Minibinder variants against a bacterial cytochrome c domain protein

The target was a cytochrome c domain-containing protein from bacteria, possibly a single domain of a longer chain.

Target sequence: MRLAVGALLLPSVVLAQGDPAKGKDLYAKHCAGCHGLSGKGDGPAAAAISPKPTDFSNKGYMAGLKDQYLFDLVQKGGAAMGKSPLIIPFGKKLKDGEIRDVNAYVRSLGR

Starting minibinder, 71 residues: MDEKAKEEFLKFALEIVRENGGNEEMIEKVKKIIEAFNSSEELKALVNYLEDLKDSGFEEEVFKILEKLGQ

Predicted structure:
Amino acid sequence: MRLAVGALLLPSVVLAQGDPAKGKDLYAKHCAGCHGLSGKGDGPAAAAISPKPTDFSNKGYMAGLKDQYLFDLVQKGGAAMGKSPLIIPFGKKLKDGEIRDVNAYVRSLGR
Amino acid sequence: MDEKAKEEFLKFALEIVRENGGNEEMIEKVKKIIEAFNSSEELKALVNYLEDLKDSGFEEEVFKILEKLGQ
């Protein structure tokens, strides 16, 4: 039987995916200070901040977080999202695509 | 550990100490931070985060983080 050849006119679905290979260097630069190079919440700043940085290797916890929520948190920062102000806003430093790349890399740390 | 990474950390951190009225005890705490890390990558990641935090208007929090890390 033929599959319905519905033209998907939603290129925005493609734009929801980031490139984790491009996200790796951005993560090392901007996120690893708190979350650690391996994403375990054990970065060099972790002992001095509260609350403790999220452990991104926890697949169960990370699977419960929506991609849009993670995007908004990185773009707008923790204070704007009712979370820690030490999660600083990156909307002025990173393009939207770069935020998606970082978050794709973060997702790869839980896999 | 890379000597350049140490120099960049010290330059950044001692400027924070000076701008926020830190004393010789705070300078010693900053120096202890270098000894706590085994890799230049960790020290660079720390500097990068603290620079981002300062750029976001949280310099007082940068000072507090340095103080705690140097305990």

The site on the target combined helical residues, including Lys29, His30, Ala32, Cys34 and Ala48, with loop residues, including Pro44, Ala45, Pro85, Leu86, Ile88 and Lys93. The binder faced it mainly with helices 3 and 4. All structures and binding effects described here were computed, and none was measured. Each variant was built on and compared with the reference, the best design up to that point, beginning with the starting sequence. Substitutions always refer to the binder.

1. Together, p.Leu46Trp, p.Asn48Glu and p.Asp55Trp appeared to impair predicted binding greatly. In the reference, these helix 3 residues had served different parts of the target: Leu46 lay against Pro44 and Ala45, Asn48 touched Lys29, and Asp55 formed a salt bridge with Lys93. The variant could not be placed reliably on the target. Added bulk and the loss of the charge pair were plausible causes, and the starting design was retained.

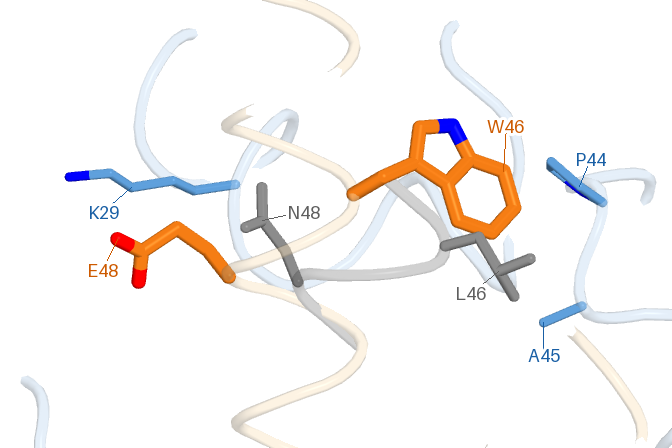
Substitutions p.Leu46Trp and p.Asn48Glu by target Lys29, Pro44 and Ala45, with old side chains gray, new ones orange and target residues blue. In every panel, a dashed line is a polar contact in that particular model; some don't hold up in repeat predictions, and the text doesn't count them.

2. When p.Val47Leu and p.Tyr49Phe were introduced, the predicted verdict for binding was improvement. Position 47 in helix 3 had no lasting target contact in either form. Phe49 kept the ring against target Cys34 and Ala45 but gave up the tyrosine's hydrogen bond to the backbone of target Leu86. That bond was apparently dispensable, although the gain could not be assigned to either substitution. This variant became the reference.

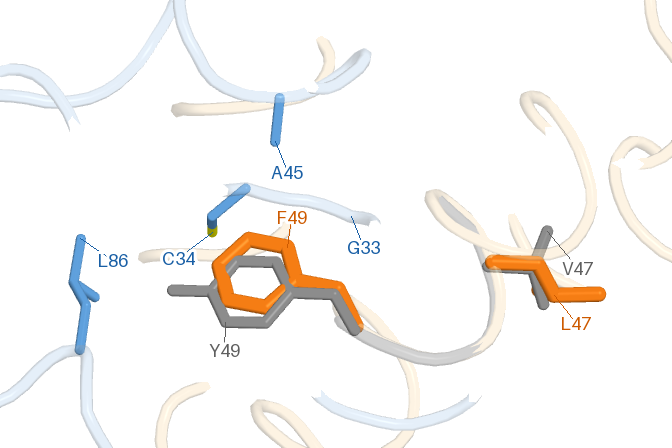
Substitutions p.Tyr49Phe and p.Val47Leu, with target Gly33, Cys34, Ala45 and Leu86.

3. In this binder, p.Ser56Phe, p.Glu61Trp and p.Lys68Met left modelled binding about the same. Phe56 reached beyond target Ile88 to Pro89, Lys92 and Lys93. In helix 4, Trp61 lost the glutamate's contact with target Leu86, while Met68 still met target Ala48. Target Ile49 exchanged binder Ile65 for Phe49 as a partner. Gains and losses may have cancelled, and the reference stood.

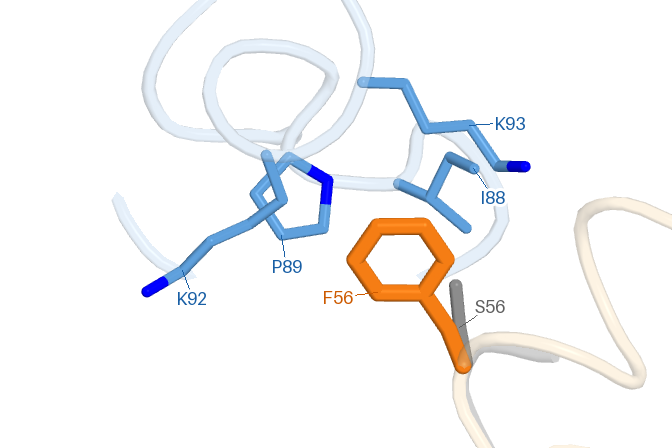
Substitution p.Ser56Phe, with target Ile88, Pro89, Lys92 and Lys93.

4. The set p.Glu42Met, p.Ala45Tyr and p.Ser56Leu appeared to impair computed binding. Along helix 3, Met42 settled on target Pro44, which the glutamate had only grazed. Tyr45 spread from target Ala32 to Ala28 and Leu37, and Leu56 extended from target Ile88 to Pro89, Lys92 and Lys93. Binder Phe49 and Leu53 also picked up target Ile88, while Asp52 lost it. The wider contact did not explain the decline, and the variant was dropped.

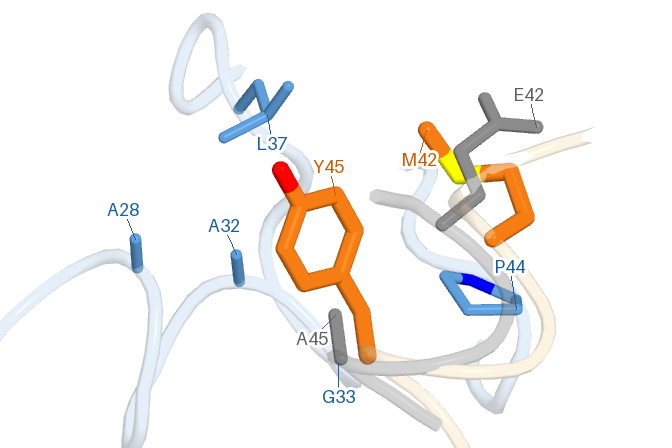
Substitutions p.Ala45Tyr and p.Glu42Met, with target Ala28, Ala32, Gly33, Leu37 and Pro44.

5. With p.Glu42Phe, p.Leu46Val and p.Phe58Ser, the predicted verdict was impairment. Phe42 rested on target Pro44, but the shorter Val46 no longer reached target Ala45, and Ser58, in the loop after helix 3, lost target Ile88. Binder Ala45 and Ser56 also lost their contacts. New packing by binder Phe49 and Asp52 apparently did not make up for the smaller side chains, so the reference was kept.

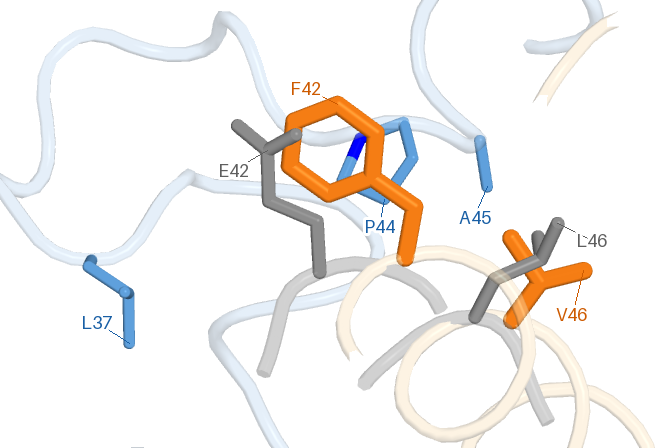
Substitutions p.Leu46Val and p.Glu42Phe, with target Leu37, Pro44 and Ala45.

6. In the same reference, p.Glu42Leu and p.Leu46Val sharply reduced predicted binding. Leu42 gained a hold on target Pro44, but Val46 again fell short of target Ala45, and binder Ala45 again parted from target Ala32. The recurrence suggested that the reach of leucine at position 46 helped seat helix 3. The contacts did not show why this loss exceeded that of variant 5. Neither substitution was kept.

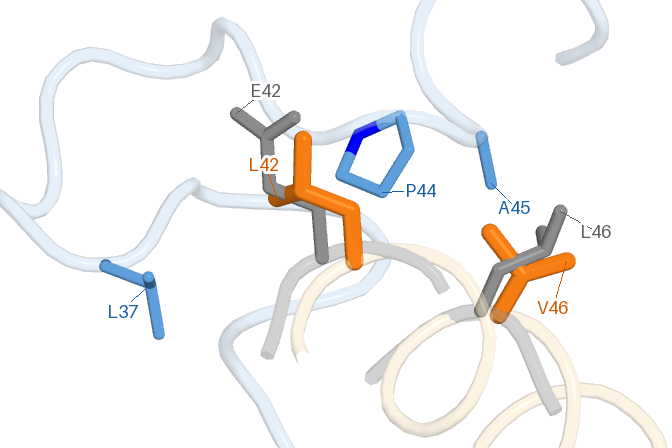
Substitutions p.Leu46Val and p.Glu42Leu, with target Leu37, Pro44 and Ala45.

7. The pair p.Phe37Lys and p.Phe58Tyr appeared to impair modelled binding severely. Both were loop positions, where Phe37 had covered target Pro44 and Phe58 had touched target Ile88. No dependable bound arrangement emerged. Aromatic rings pack well on proline, so a charged, flexible lysine may have been a poor replacement, though the added hydroxyl at position 58 could also have contributed. The reference remained.

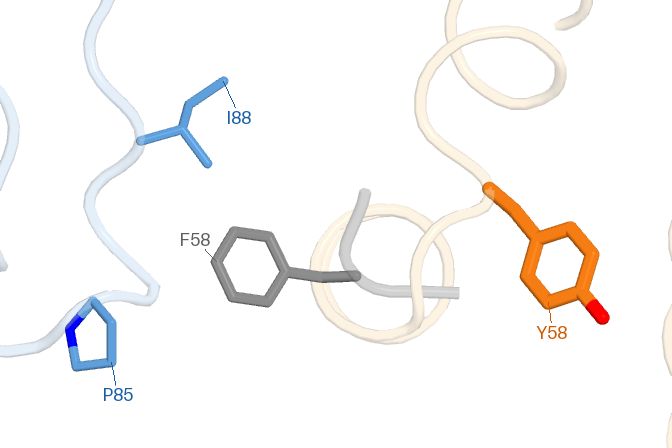
Substitution p.Phe58Tyr, laid onto the earlier design's pose, with target Pro85 and Ile88.

8. On introducing p.Phe49Trp and p.Asp52Leu, the computed verdict was major impairment. Trp49 stayed on target Cys34 and Ala45 and restored a hydrogen bond to the target Leu86 backbone. Leu52 lay against target Ile88, Phe90 and Lys93, but could form neither the aspartate's hydrogen bond to target His30 nor its salt bridge to Lys93. Binder Asp55 lost its salt bridge too, and Ser56 left target Ile88, while Glu42 gained target Leu37. Nonpolar packing seemed a poor trade for these polar links, and the variant was discarded.

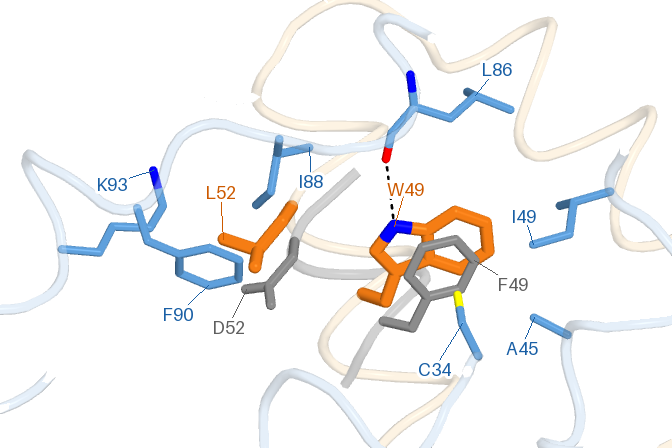
Substitutions p.Asp52Leu and p.Phe49Trp, with target Cys34, Ala45, Leu86, Ile88, Phe90 and Lys93.

9. In this binder, p.Asp52Ser and p.Lys68Ala greatly reduced predicted binding. Ser52, short and neutral, lost the bond to target His30 and only brushed target Ile88 and Lys93. The salt bridge from binder Asp55 disappeared as well. Since Ala68 still touched target Ala48, position 52 was the likelier source of the loss. The reference was unchanged.

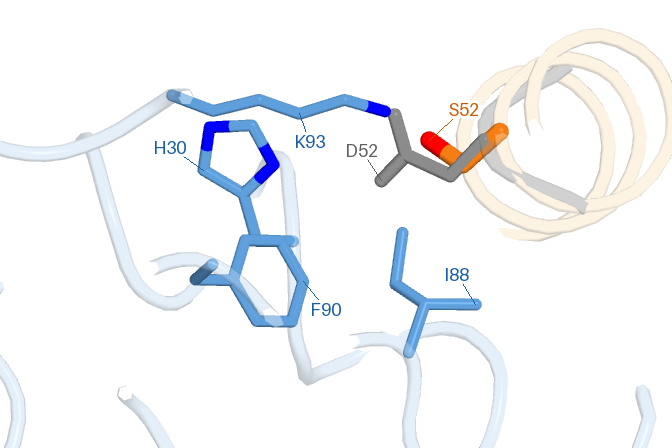
Substitution p.Asp52Ser, with target His30, Ile88, Phe90 and Lys93.

10. Combined, p.Leu46Met and p.Leu53Phe appeared to impair computed binding heavily. Met46 preserved the contacts with target Pro44 and Ala45. Phe53 kept target Leu86 and added Ile88, while binder Asp52 lost its packing on that isoleucine. The ring may have crowded its neighbour, but the contacts accounted poorly for so large a drop. Both leucines stayed.

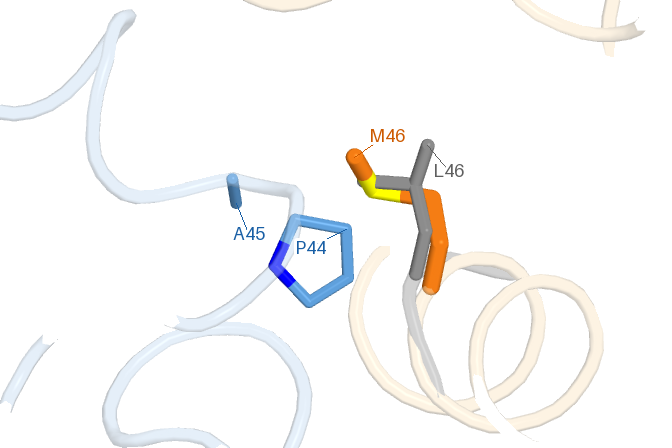
Substitution p.Leu46Met, with target Pro44 and Ala45.

11. When p.Phe37Ala and p.Glu61Arg were introduced, the modelled verdict was severe impairment. Alanine removed the ring that had lain on target Pro44, and arginine reversed the charge of a helix 4 residue that had touched target Leu86. As in variant 7, the binding position became uncertain. Both variants lacked Phe37, which pointed to that residue without isolating it. The reference was retained.

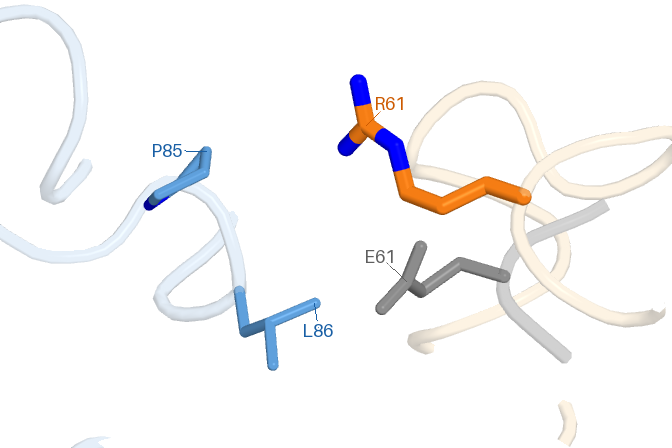
Substitution p.Glu61Arg, laid onto the earlier design's pose, with target Pro85 and Leu86.

12. In this binder, p.Ser56Ala and p.Phe58Met boosted predicted binding. Ala56 kept the serine's contact with target Ile88, while Met58 lay on target Pro85 where the phenylalanine had met Ile88. Binder Asp52 gained packing on target Phe90. Alanine favors helices and suits a nonpolar neighbour, and flexible methionine may have fitted the target loop more easily. Both were carried forward in the new reference.

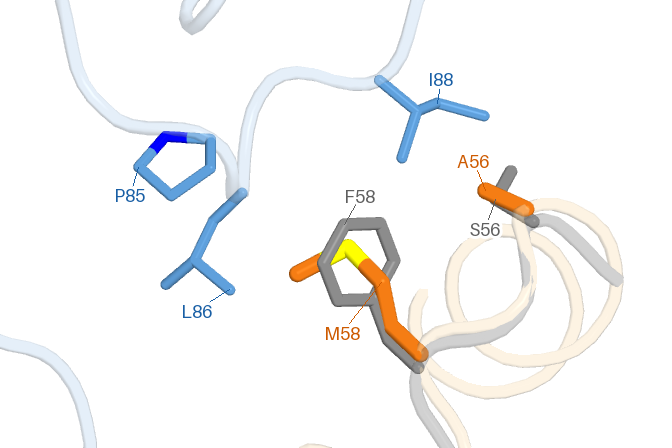
Substitutions p.Phe58Met and p.Ser56Ala, with target Pro85, Leu86 and Ile88.

13. The pair p.Glu42Leu and p.Asp52Asn appeared to impair modelled binding. Leu42 touched target Leu37, whereas the glutamate had skimmed Pro44. Asn52 retained the hydrogen bond to target His30 and the contact with Ile88, but lost Phe90 and met Lys93 without a salt bridge. An amide of nearly the same shape thus seemed an incomplete substitute for the negative charge. The variant was set aside.

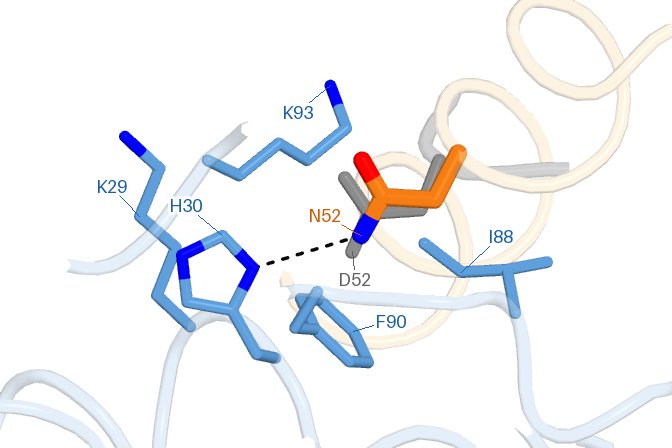
Substitution p.Asp52Asn, with target Lys29, His30, Ile88, Phe90 and Lys93.

14. With p.Glu42Met and p.Ile65Met in place, the predicted verdict was impairment. Met42 made firmer contact with target Pro44. In helix 4, Met65 reached target Ala48 and Leu86, where the isoleucine had scarcely met Ala48. These added contacts left the result unexplained, though the cost of ordering flexible side chains was one possibility. The reference stood.

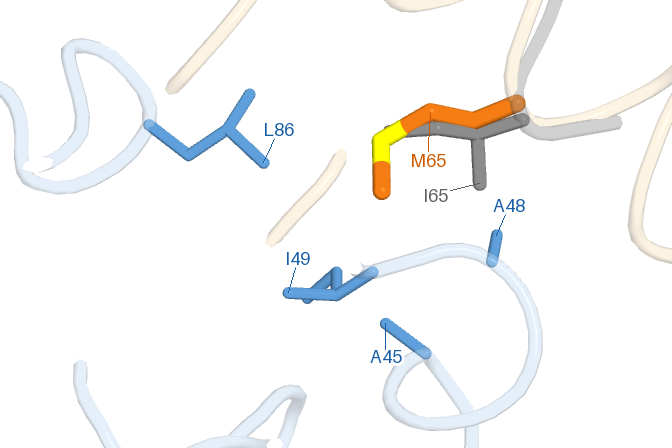
Substitution p.Ile65Met, with target Ala45, Ala48, Ile49 and Leu86.

15. In this binder, p.Glu42Leu and p.Ala45Glu did not appreciably alter computed binding. Leu42 leaned on target Pro44, and Glu45 extended from target Ala32 to Leu37 and Pro44 without forming a salt bridge. This end of helix 3 appeared to tolerate the pair but gained nothing from the extra contact, and neither was adopted.

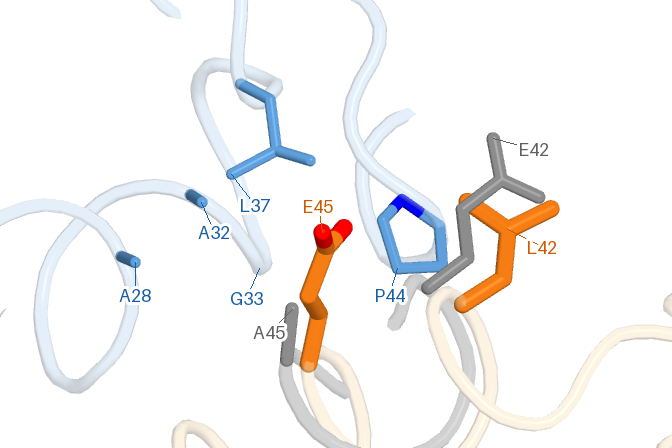
Substitutions p.Ala45Glu and p.Glu42Leu, with target Ala28, Ala32, Gly33, Leu37 and Pro44.

16. Together, p.Ala5Leu, p.Leu10Phe and p.Leu43Phe appeared to improve predicted binding. Positions 5 and 10 lay in helix 1 and position 43 in helix 3, and none contacted the target consistently before or after. The larger hydrophobic side chains may have firmed up the binder's own fold, but the interface contacts offered no explanation. This variant became the reference.

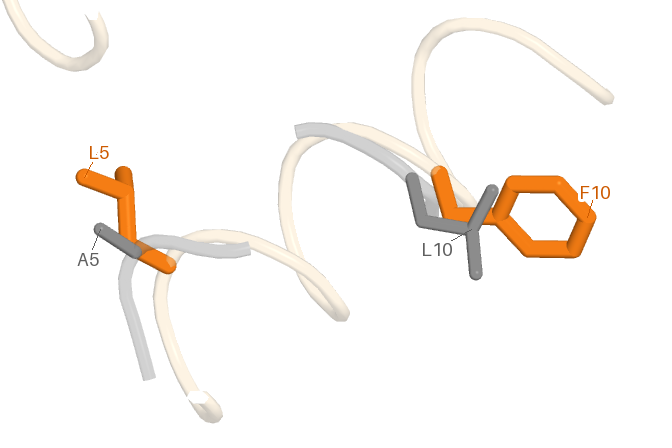
Substitutions p.Ala5Leu and p.Leu10Phe, with no target residue near enough to be drawn.

17. On introducing p.Asn48Tyr and p.Asp52Met, the modelled verdict was major impairment. Tyr48 touched target Lys29 as the asparagine had. Met52 lay against target His30, Ile88 and Phe90, without the hydrogen bond to His30 or the salt bridge to Lys93. Binder Asp55 also lost its salt bridge, and Ala56 left target Ile88. As in variant 8, a nonpolar residue seemed unsuited to these polar partners. The reference was kept.

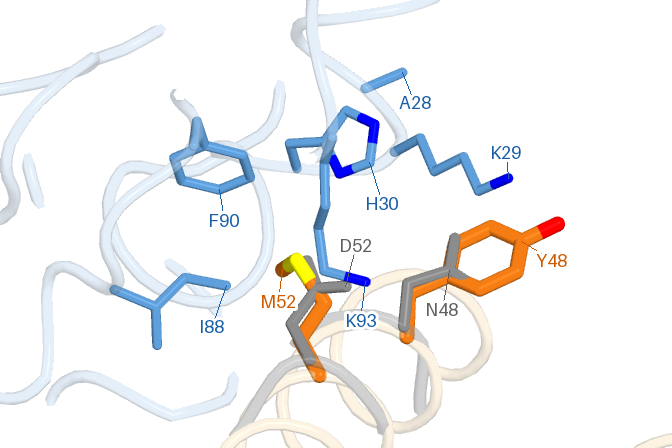
Substitutions p.Asp52Met and p.Asn48Tyr, with target Ala28, Lys29, His30, Ile88, Phe90 and Lys93.

18. In this binder, p.Glu42Lys and p.Leu53Val strongly reduced predicted binding. Lys42 reversed the charge at its position and rested on target Pro44. Val53 lost target Leu86 and only grazed Ile88. Valine is shorter than leucine and less favorable in a helix, either of which could have mattered, though its effect was not separated from that of the lysine. Neither was carried forward.

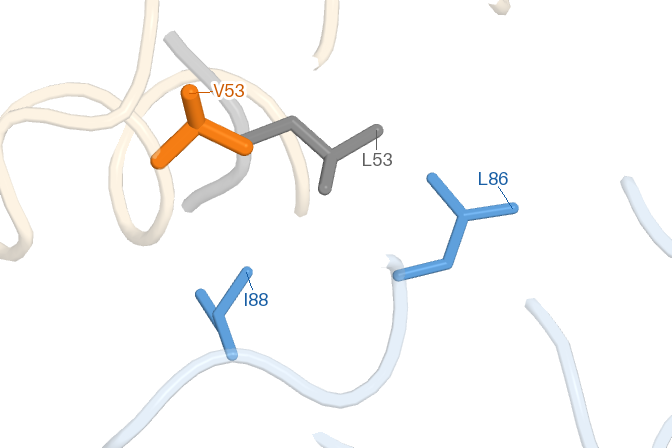
Substitution p.Leu53Val, with target Leu86 and Ile88.

19. Applied to the current reference, p.Asp52Ser and p.Lys68Ala appeared to impair computed binding greatly, as they had in variant 9. Ala68 still met target Ala48, but Ser52 lost the bond to target His30, and neither it nor binder Asp55 formed a salt bridge with target Lys93. The substitutions adopted in between apparently could not compensate, and the reference stood.

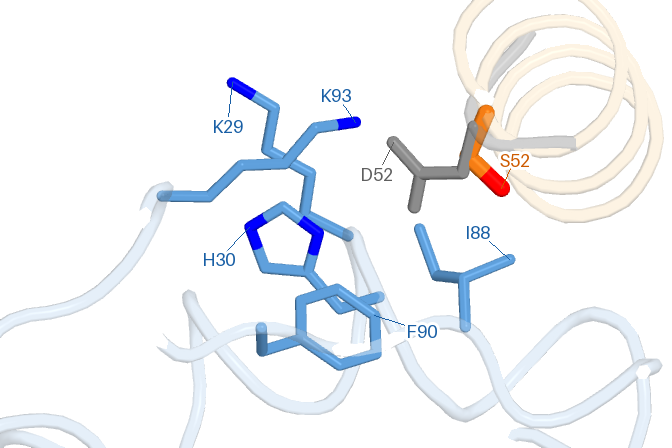
Substitution p.Asp52Ser, with target Lys29, His30, Ile88, Phe90 and Lys93.

The best design overall was variant 16, which carried p.Ala5Leu, p.Leu10Phe, p.Leu43Phe, p.Val47Leu, p.Tyr49Phe, p.Ser56Ala and p.Phe58Met. It was predicted to bind far better than the starting design, with a confidently modelled interface.

Final sequence: MDEKLKEEFFKFALEIVRENGGNEEMIEKVKKIIEAFNSSEEFKALLNFLEDLKDAGMEEEVFKILEKLGQ

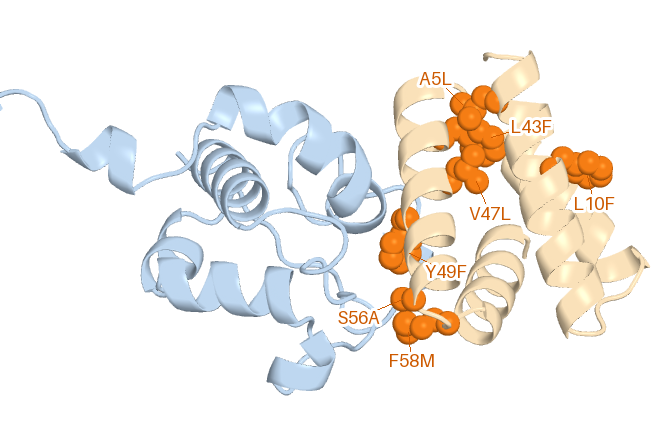
The whole final complex, with the target pale blue, the binder pale orange and side chains that differ from the start shown as orange spheres.

Because substitutions always came in groups, preferences at single positions remained inferences. The predictions most consistently favored aspartate at binder position 52, linked to target His30 and Lys93, with Asp55 sharing the lysine. Around this polar anchor they favored well-fitted nonpolar residues: Phe37 on target Pro44, Leu46 on target Pro44 and Ala45, Phe49 on target Cys34 and Ala45, Leu53 on target Leu86, Ala56 on target Ile88 and Met58 on target Pro85. Binder Ile65, Lys68 and Leu69 covered target Ala48, and larger hydrophobic residues away from the interface also appeared helpful.

The predictions argued against removing the charge at position 52, losing the ring at 37, or replacing the leucines at 46 and 53 with either shorter or bulkier residues. Extra contact from positions 42, 45 and 65, or from a large residue at 56, brought no predicted gain. Overall, they favored intact charge pairs to target Lys93, flanked by hydrophobic side chains of just the size to fit.